Designing a nanobody against ribosomal protein uL6

A surface that mixes hydrophobic side chains, acidic groups and exposed backbone poses a chemical problem: a binder must cover the nonpolar parts without leaving the polar ones stripped of water and unpaired. The site considered here, on the large ribosomal subunit protein uL6 from Mollicutes, was such a surface. All the structures and binding effects described below were predicted by computation, and none was measured.

Target sequence: MSRIGKRIIALPEGVSANMNGNTITVTGKLGTLSLDKNPVIKVNILENQITVENTNTEKRNNKKSSSLHGTTNANISNLVTGVSKGYKKEMKIIGVGYKTKLVGNALELSLGFSHPVKFEIPEGIKIEVKKPTEFSVSGIDKVLVGNTAAKIRDFKKPEPYGGKGIRYTDEKVLRKAGKQAQ

Starting nanobody sequence: QVQLVETGGGLVQTGGSLRLSCKASGRTSSIKAMGWFRQAPGKERDFVAKIRMLTGFRTYADSVKGRFTISRDNASNMVYLLMNNLKPEDTAVYYCAATDDMLSRFRRESDVDYWGQGTQVTVSS

The predicted pose of the binder on its target:
Amino acid sequence: MSRIGKRIIALPEGVSANMNGNTITVTGKLGTLSLDKNPVIKVNILENQITVENTNTEKRNNKKSSSLHGTTNANISNLVTGVSKGYKKEMKIIGVGYKTKLVGNALELSLGFSHPVKFEIPEGIKIEVKKPTEFSVSGIDKVLVGNTAAKIRDFKKPEPYGGKGIRYTDEKVLRKAGKQAQ
Amino acid sequence: QVQLVETGGGLVQTGGSLRLSCKASGRTSSIKAMGWFRQAPGKERDFVAKIRMLTGFRTYADSVKGRFTISRDNASNMVYLLMNNLKPEDTAVYYCAATDDMLSRFRRESDVDYWGQGTQVTVSS
Repeated sequence: MSRIGKRIIALPEGVSANMNGNTITVTGKLGTLSLDKNPVIKVNILENQITVENTNTEKRNNKKSSSLHGTTNANISNLVTGVSKGYKKEMKIIGVGYKTKLVGNALELSLGFSHPVKFEIPEGIKIEVKKPTEFSVSGIDKVLVGNTAAKIRDFKKPEPYGGKGIRYTDEKVLRKAGKQAQ
Repeated sequence: QVQLVETGGGLVQTGGSLRLSCKASGRTSSIKAMGWFRQAPGKERDFVAKIRMLTGFRTYADSVKGRFTISRDNASNMVYLLMNNLKPEDTAVYYCAATDDMLSRFRRESDVDYWGQGTQVTVSS
């Protein structure tokens, strides 16, 4: 029995869900996503909410089914958020001469290397460059947005002293704990 | 190691339908997306369809959108391509494809980590 699995998932206005066999499809204004559930997990769709039940009756399967109960709830909740609000990571670049621009289907980053870095934008991701040093990564798939933002950040991770590099806008850059700081 | 095996190819008349199947085996837990490419005689392999395994996000080439449907069965590690309203220009060897790379665009051969052997689809006029 999972505490997360028992949570009631609210469907915002404009979001609908349906079931076909073990496939839950969630549709909102930003798109449509689906999830294949394990048969042991029952999904109840009411007019403005979704609940998830663990139907396991075999003691040998209790740990697995409890994990699936919580995971299924979390994954459905993420789909609902994705198709209604979406996921977005705001990012910035700190460093003299560092900049970004969109070139076709790619984000081009000037990071002080001898050549710009060219990052091909995955399907389902939108990158907006508001300023050469400020951009956002958005989409309806939570994991895809996170992995895309992390990959871009990895091109030039923030350095511990000057903070030069690519970071999330709300990120606290871990300062090197020098002798004076401890 | 991942292995992909296609079935369901064959000869069909214009306007007909076929369903291709692809079974993945081996270390399938690493697969992030699966899909289909096709290669007509004398041409390069062209993207047909992709489905992301976790969220079911589907992408289609413009030439097949509305006629082809990609689907999956996570329990059996199967991916299907239902091809309706087939045309002679759909004649090709169809390859099942997969990638471990969540960020792959899945549009070129270099975007794909694993290939099947291919199955022939022939659409007669």

Residues were numbered sequentially along each chain, not by an antibody scheme. In the starting model, the binder's CDR2 loop lay against the target strand bearing Leu33 and Ser34, and its framework reached target Asp36. CDR3 placed Met102 and Leu103 on the target helix that included Val143 through Lys151, and its arginines paired with target Glu120 and Glu123. Each trial was built on the best design so far, the incumbent, and compared with it.

Trial 1. Binder lysine 50, in CDR2, was mutated to serine, and predicted affinity rose. The lysine had only grazed target Glu123, and the serine made no lasting contact. Elsewhere, binder Arg72 and Asn74 gained hydrogen bonds with target Ser34 and Asp36, respectively, and binder Met102 reached target Asn147. Removing a long, little-used side chain may have let the neighbouring residues settle better. Ser50 was carried forward.

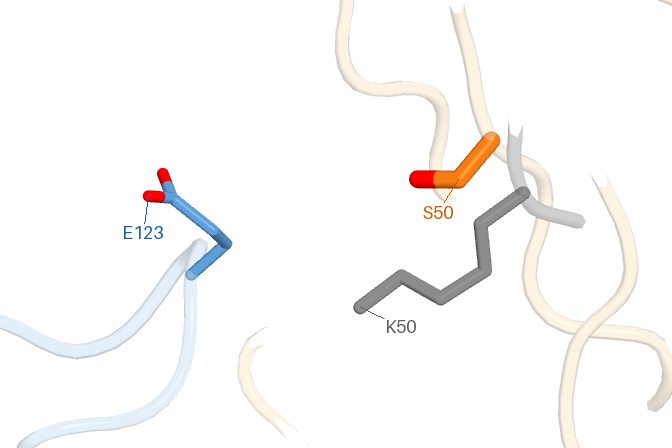
Binder lysine 50 to serine is shown with target Glu123, with the old side chain in gray, the new one in orange and the target in blue. These views use one predicted model apiece and draw its polar contacts as dashes; some don't hold up in repeat predictions, and the text doesn't count them.

Trial 2. With arginine 52 changed to threonine in CDR2, the nanobody was predicted to bind more weakly. The arginine had rested against Leu144 on the target helix, whereas threonine found no steady partner. Binder Arg72 also lost its hydrogen bond to the backbone of target Ser34, and binder Met102 left target Asn147. Arginine offers a long hydrocarbon stem as well as a charge, and threonine was probably too short to replace it. Arg52 stayed.

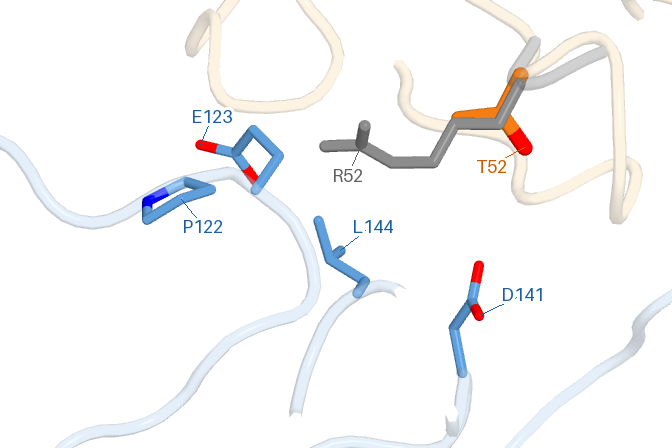
Binder arginine 52 to threonine is shown with target Pro122, Glu123, Asp141 and Leu144.

Trial 3. Mutating binder threonine 55 to serine, also in CDR2, improved the modelled interface. Both residues made a backbone-to-backbone hydrogen bond with target Ser34, and both lay against target Asp141 and hydrogen-bonded to it. Serine kept the hydroxyl and shed only a methyl group, but the unchanged contacts did not explain the gain. Ser55 joined the incumbent.

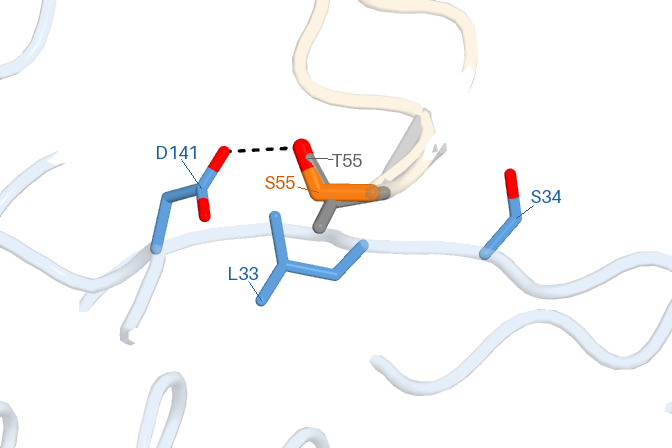
Binder threonine 55 to serine is shown with target Leu33, Ser34 and Asp141.

Trial 4. When binder glycine 56 in CDR2 was changed to proline, predicted affinity fell sharply. Glycine had merely brushed target Thr32 and Ser34, while proline pressed against target Leu33, Leu79 and Asp141, and binder Phe57 and Arg58 added contacts too. However, binder Ser55 lost its backbone pairing with target Ser34 and its packing against Asp141, and binder Arg52 lost a hydrogen bond to the backbone of target Glu123. Proline restricts the backbone far more than glycine does, so it probably reshaped the loop at a cost the extra packing could not repay. Gly56 was retained.

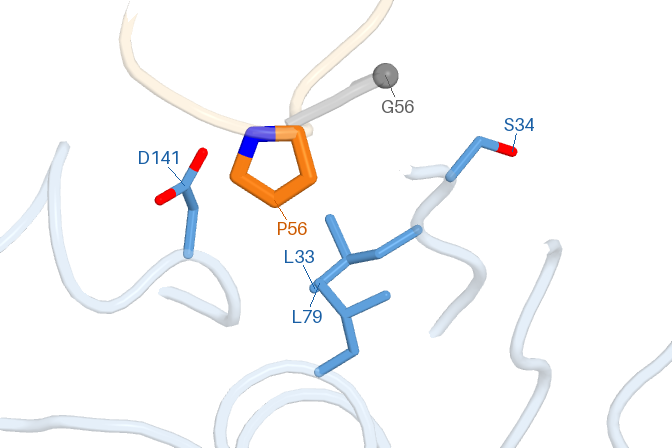
Binder glycine 56 to proline is shown with target Leu33, Ser34, Leu79 and Asp141.

Trial 5. Alanine 33 to isoleucine in CDR1 and phenylalanine 57 to tyrosine in CDR2 together gave a nanobody expected to be a stronger binder. Position 33 had no persistent target contact before or after. Tyrosine added a hydroxyl and covered the same patch as phenylalanine: target Leu33, Gly124 and Ile140. Binder Arg72 gained a salt bridge with target Asp36, while binder Met102 slipped off target Leu144. Neither mutation was tested alone, so the credit could not be assigned. Both were carried forward.

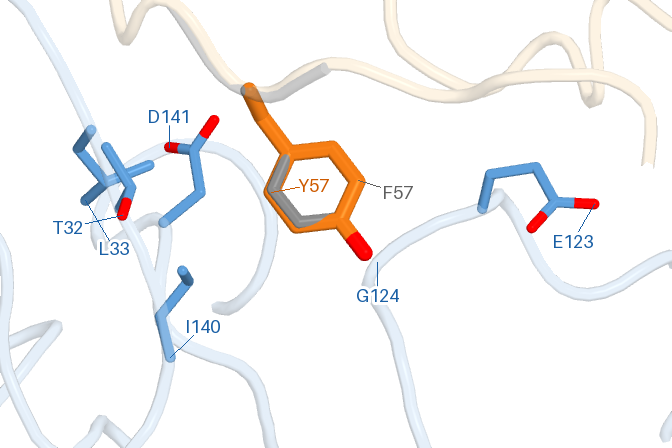
Binder phenylalanine 57 to tyrosine is shown with target residues including Leu33, Gly124 and Ile140.

Trial 6. Changing binder methionine 102 to leucine, in CDR3, left predicted affinity about the same. Methionine had touched target Val143 and Asn147, and leucine touched Leu144 and Asn147 instead. Exchanging one hydrophobic neighbour on the helix for another appeared to be an even trade, and the incumbent kept Met102.

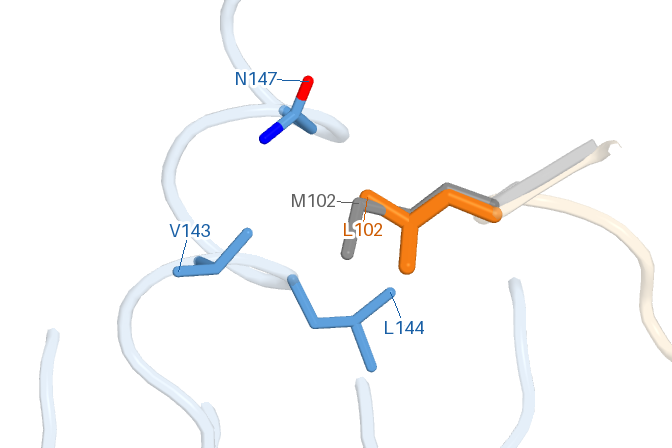
Binder methionine 102 to leucine is shown with target Val143, Leu144 and Asn147.

Trial 7. Binder leucine 54 to glutamine, in CDR2, made little difference to predicted binding. Both side chains only skimmed target Ser34, Leu35 and Val143, although binder Met102 regained target Leu144. The tolerance for a polar amide suggested that the leucine contributed little hydrophobic burial. The mutation was not adopted.

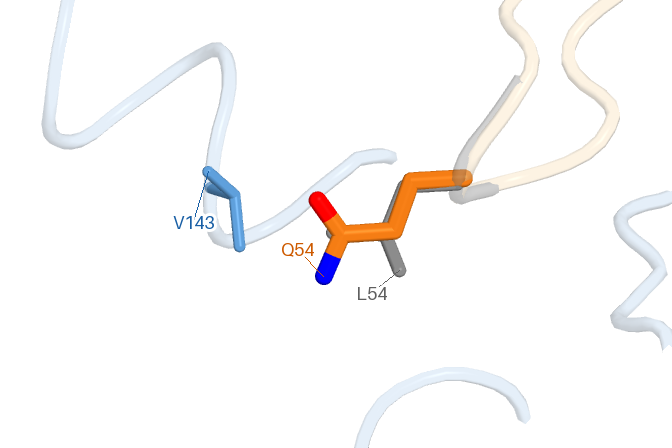
Binder leucine 54 to glutamine is shown with target Val143.

Trial 8. After binder arginine 105 in CDR3 was mutated to phenylalanine, the modelled interface deteriorated greatly. Arginine had lain along target Asn105, Glu120 and Ile121, hydrogen-bonded to the Ile121 backbone and formed a salt bridge with Glu123. Phenylalanine kept only the contact with target Asn105. Its ring supplied neither a positive charge nor a hydrogen-bond donor, which likely made it a poor match for this acidic stretch. New contacts from binder Tyr57 to target Glu123 and binder Met102 to target Leu144 did not compensate, and Arg105 stayed.

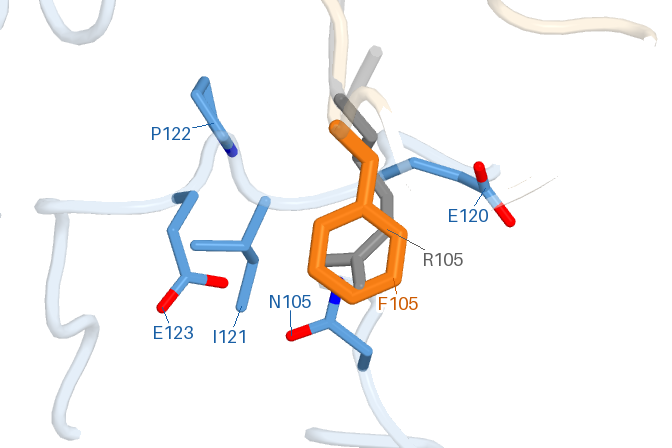
Binder arginine 105 to phenylalanine is shown with target Asn105, Glu120, Ile121, Pro122 and Glu123.

Trial 9. With serine 104 changed to proline in CDR3, the nanobody was predicted to bind about as tightly as the incumbent. Serine had made only glancing contact with target Pro122, and proline had no stable partner. Binder Arg105 shifted its packing from target Ile121 to Glu123, and binder Met102 picked up target Leu144. The loop seemed to accommodate the ring without benefiting, so Ser104 remained.

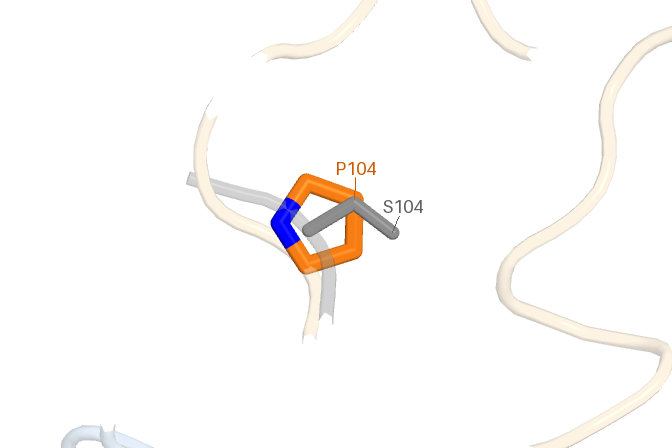
Binder serine 104 to proline is shown, with no target residue near enough to be drawn.

Trial 10. Combining binder leucine 54 to glutamine with methionine 102 to leucine left predicted affinity essentially level. Gln54 stayed at the fringe of target Ser34 and Leu35, and Leu102 again exchanged target Val143 for Leu144. Binder Gly56 gained a backbone hydrogen bond with target Ser34, while binder Arg72 lost its salt bridge with target Asp36. Mutations that were neutral separately were thus neutral together, and neither was kept.

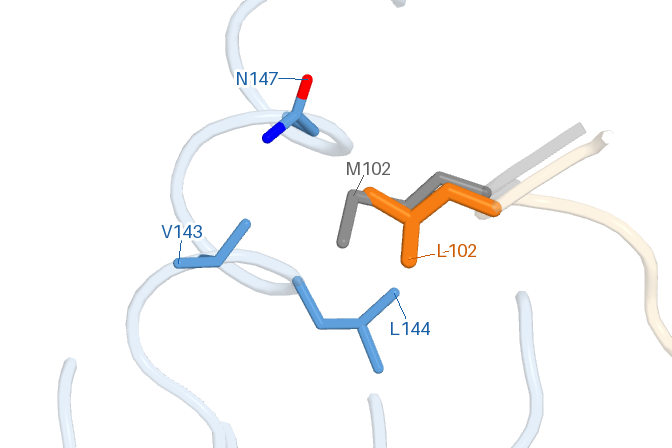
Binder methionine 102 to leucine, from this pair of mutations, is shown with target Val143, Leu144 and Asn147.

Trial 11. Binder aspartate 100 to serine was paired with methionine 102 to leucine, both in CDR3, and the modelled interface neither improved nor deteriorated appreciably. Leu102 sat on target Leu144 and Asn147, as it had before. Neither residue at position 100 engaged the target steadily, which may be why removing a negative charge brought no evident benefit against an acidic site. The incumbent stood.

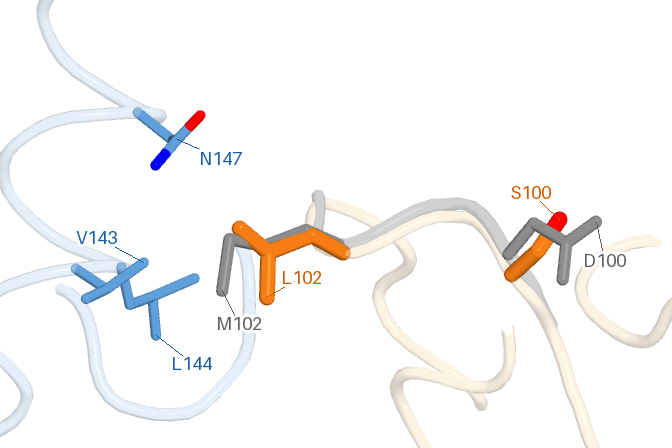
Binder methionine 102 to leucine and aspartate 100 to serine are shown with target Val143, Leu144 and Asn147.

Trial 12. Serine 50 back to lysine, together with leucine 54 to glutamine, gave a nanobody expected to be a weaker binder. Unlike serine, the lysine lay against target Glu123 and formed a salt bridge with it, while position 54 remained peripheral. Binder Thr59, however, lost contact with that glutamate, and binder Arg105 lost its packing against target Ile121. Because Gln54 alone had been neutral, Lys50 was the likelier cause, in agreement with trial 1. It may have crowded a glutamate already served by other residues. Both mutations were discarded.

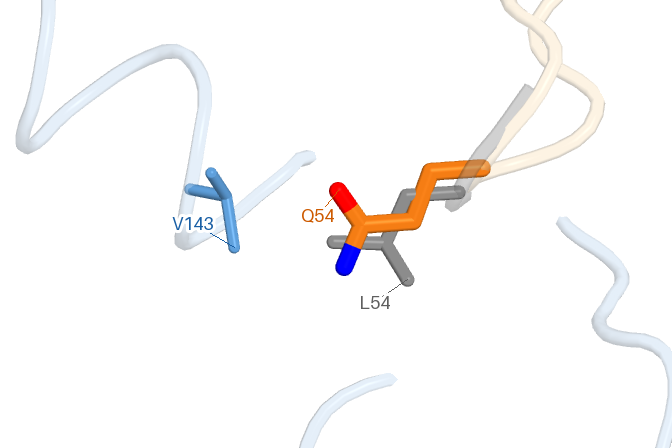
Binder leucine 54 to glutamine, from this pair of mutations, is shown with target Val143.

Trial 13. Predicted affinity hardly moved when binder glutamate 109 in CDR3 was mutated to proline. Neither residue held a contact with the target, and the rest of the interface was unchanged, so this position probably contributed little. Glu109 was retained.

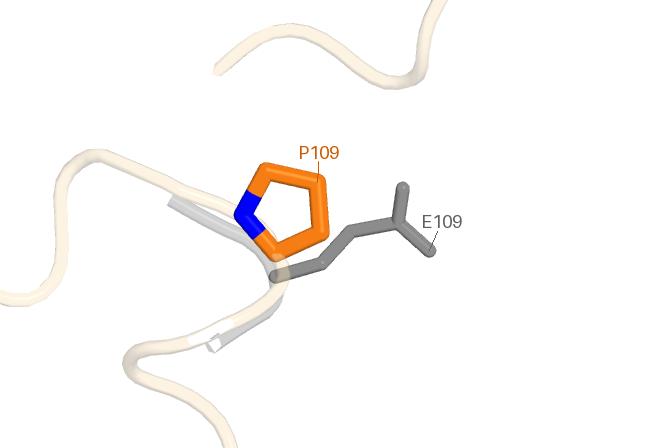
Binder glutamate 109 to proline is shown, with no target residue near enough to be drawn.

Trial 14. Binder tyrosine 57 to valine and serine 104 to valine were introduced together, and predicted affinity fell. Tyrosine had covered target Leu33, Gly124 and Ile140, whereas Val57 scarcely reached Thr32 and Leu33. Position 104 stayed in marginal contact with target Pro122. Binder Ser55 lost its packing against target Asp141, and binder Arg72 its hydrogen bond to the backbone of target Ser34. Loss of the ring was a plausible cause, though this pair could not isolate it. Neither mutation was kept.

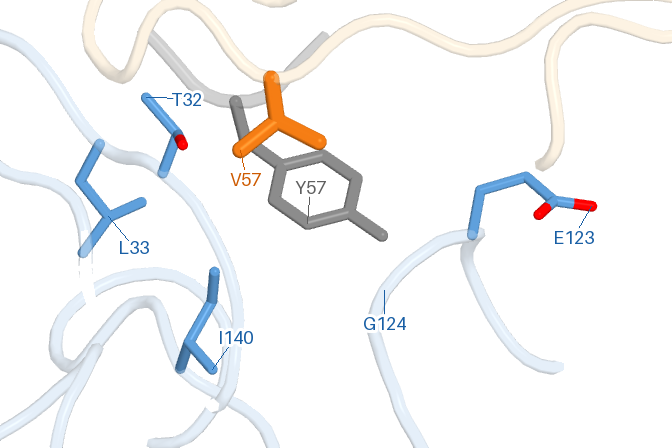
Binder tyrosine 57 to valine is shown with target Thr32, Leu33, Glu123, Gly124 and Ile140.

Trial 15. With tyrosine 57 changed to isoleucine, the nanobody was predicted to bind more weakly. Isoleucine still met target Leu33 and Ile140 but missed Gly124, and binder Ser55 and Arg72 lost the same contacts as in trial 14. Easing the like-charge approach of binder Asp73 to target Asp36 was not enough to offset the change. This single mutation suggested that a broad, flat ring suited the patch better than a branched aliphatic group. Tyr57 stayed.

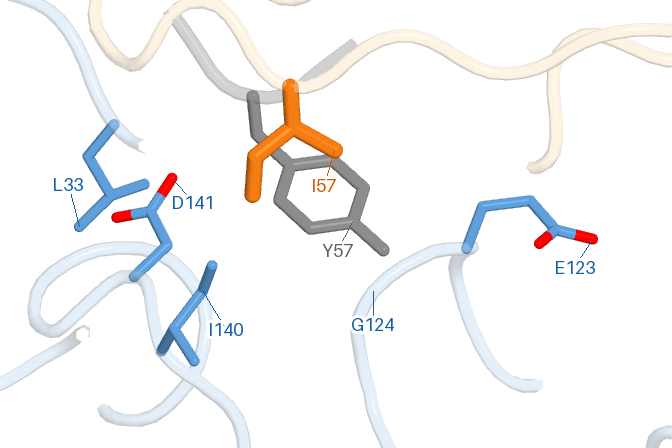
Binder tyrosine 57 to isoleucine is shown with target Leu33, Glu123, Gly124, Ile140 and Asp141.

Trial 16. Mutating binder threonine 59 to asparagine, in CDR2, left predicted binding much as it was. Either small polar residue could rest against target Glu123. Binder Arg52 lost its hydrogen bond to the backbone of that glutamate while binder Met102 gained target Leu144, changes that may have cancelled. The incumbent kept Thr59.

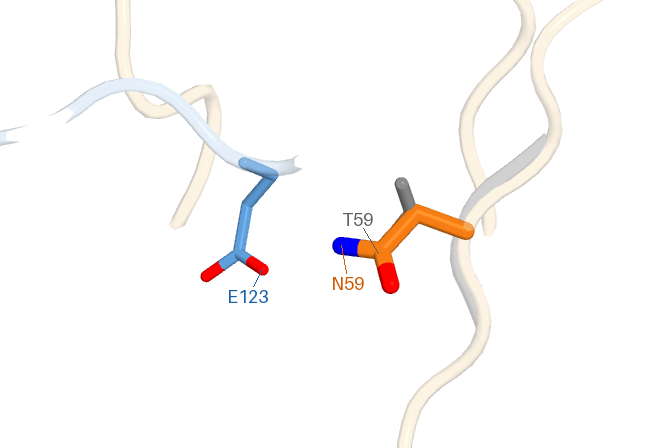
Binder threonine 59 to asparagine is shown with target Glu123.

The best design overall came from trial 5 and was predicted to bind far more tightly than the starting nanobody. It carried alanine 33 to isoleucine, lysine 50 to serine, threonine 55 to serine and phenylalanine 57 to tyrosine.

Final sequence: QVQLVETGGGLVQTGGSLRLSCKASGRTSSIKIMGWFRQAPGKERDFVASIRMLSGYRTYADSVKGRFTISRDNASNMVYLLMNNLKPEDTAVYYCAATDDMLSRFRRESDVDYWGQGTQVTVSS

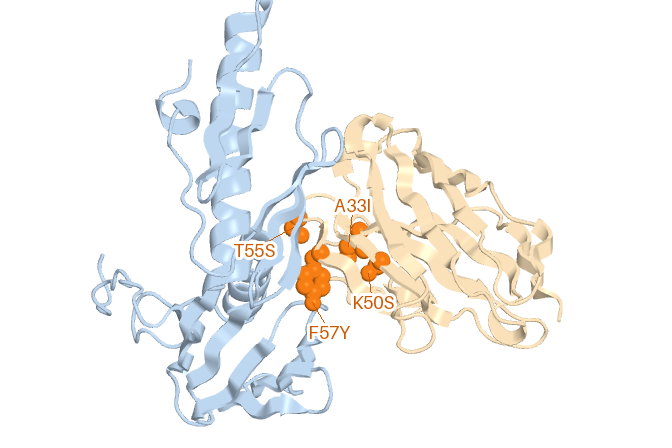
The whole final complex is shown with the target in pale blue, the binder in pale orange and the side chains that differ from the start as orange spheres.

For this target, the predictions favored a CDR2 with a long arginine at 52 against target Leu144, a small hydroxyl residue at 55 beside target Ser34 and Asp141, glycine at 56, and an aromatic ring at 57 over target Leu33, Gly124 and Ile140. In CDR3, they favored the charge and hydrogen-bond donors of Arg105 facing target Ile121 and Glu123, and accepted methionine or leucine at 102 on the target helix. Binder Leu103, Arg107 and Arg108 and framework Arg72 and Asn74 also carried the modelled interface, though they were never varied.

The changes tried at binder positions 54, 59, 100 and 109 seemed to matter little. The predictions disfavored lysine at binder position 50, threonine at 52, branched aliphatic residues at 57 and, most strongly, proline at 56 and phenylalanine at 105. Where added packing or a new salt bridge displaced established contacts, as at 56 and 50, they favored the smaller residue.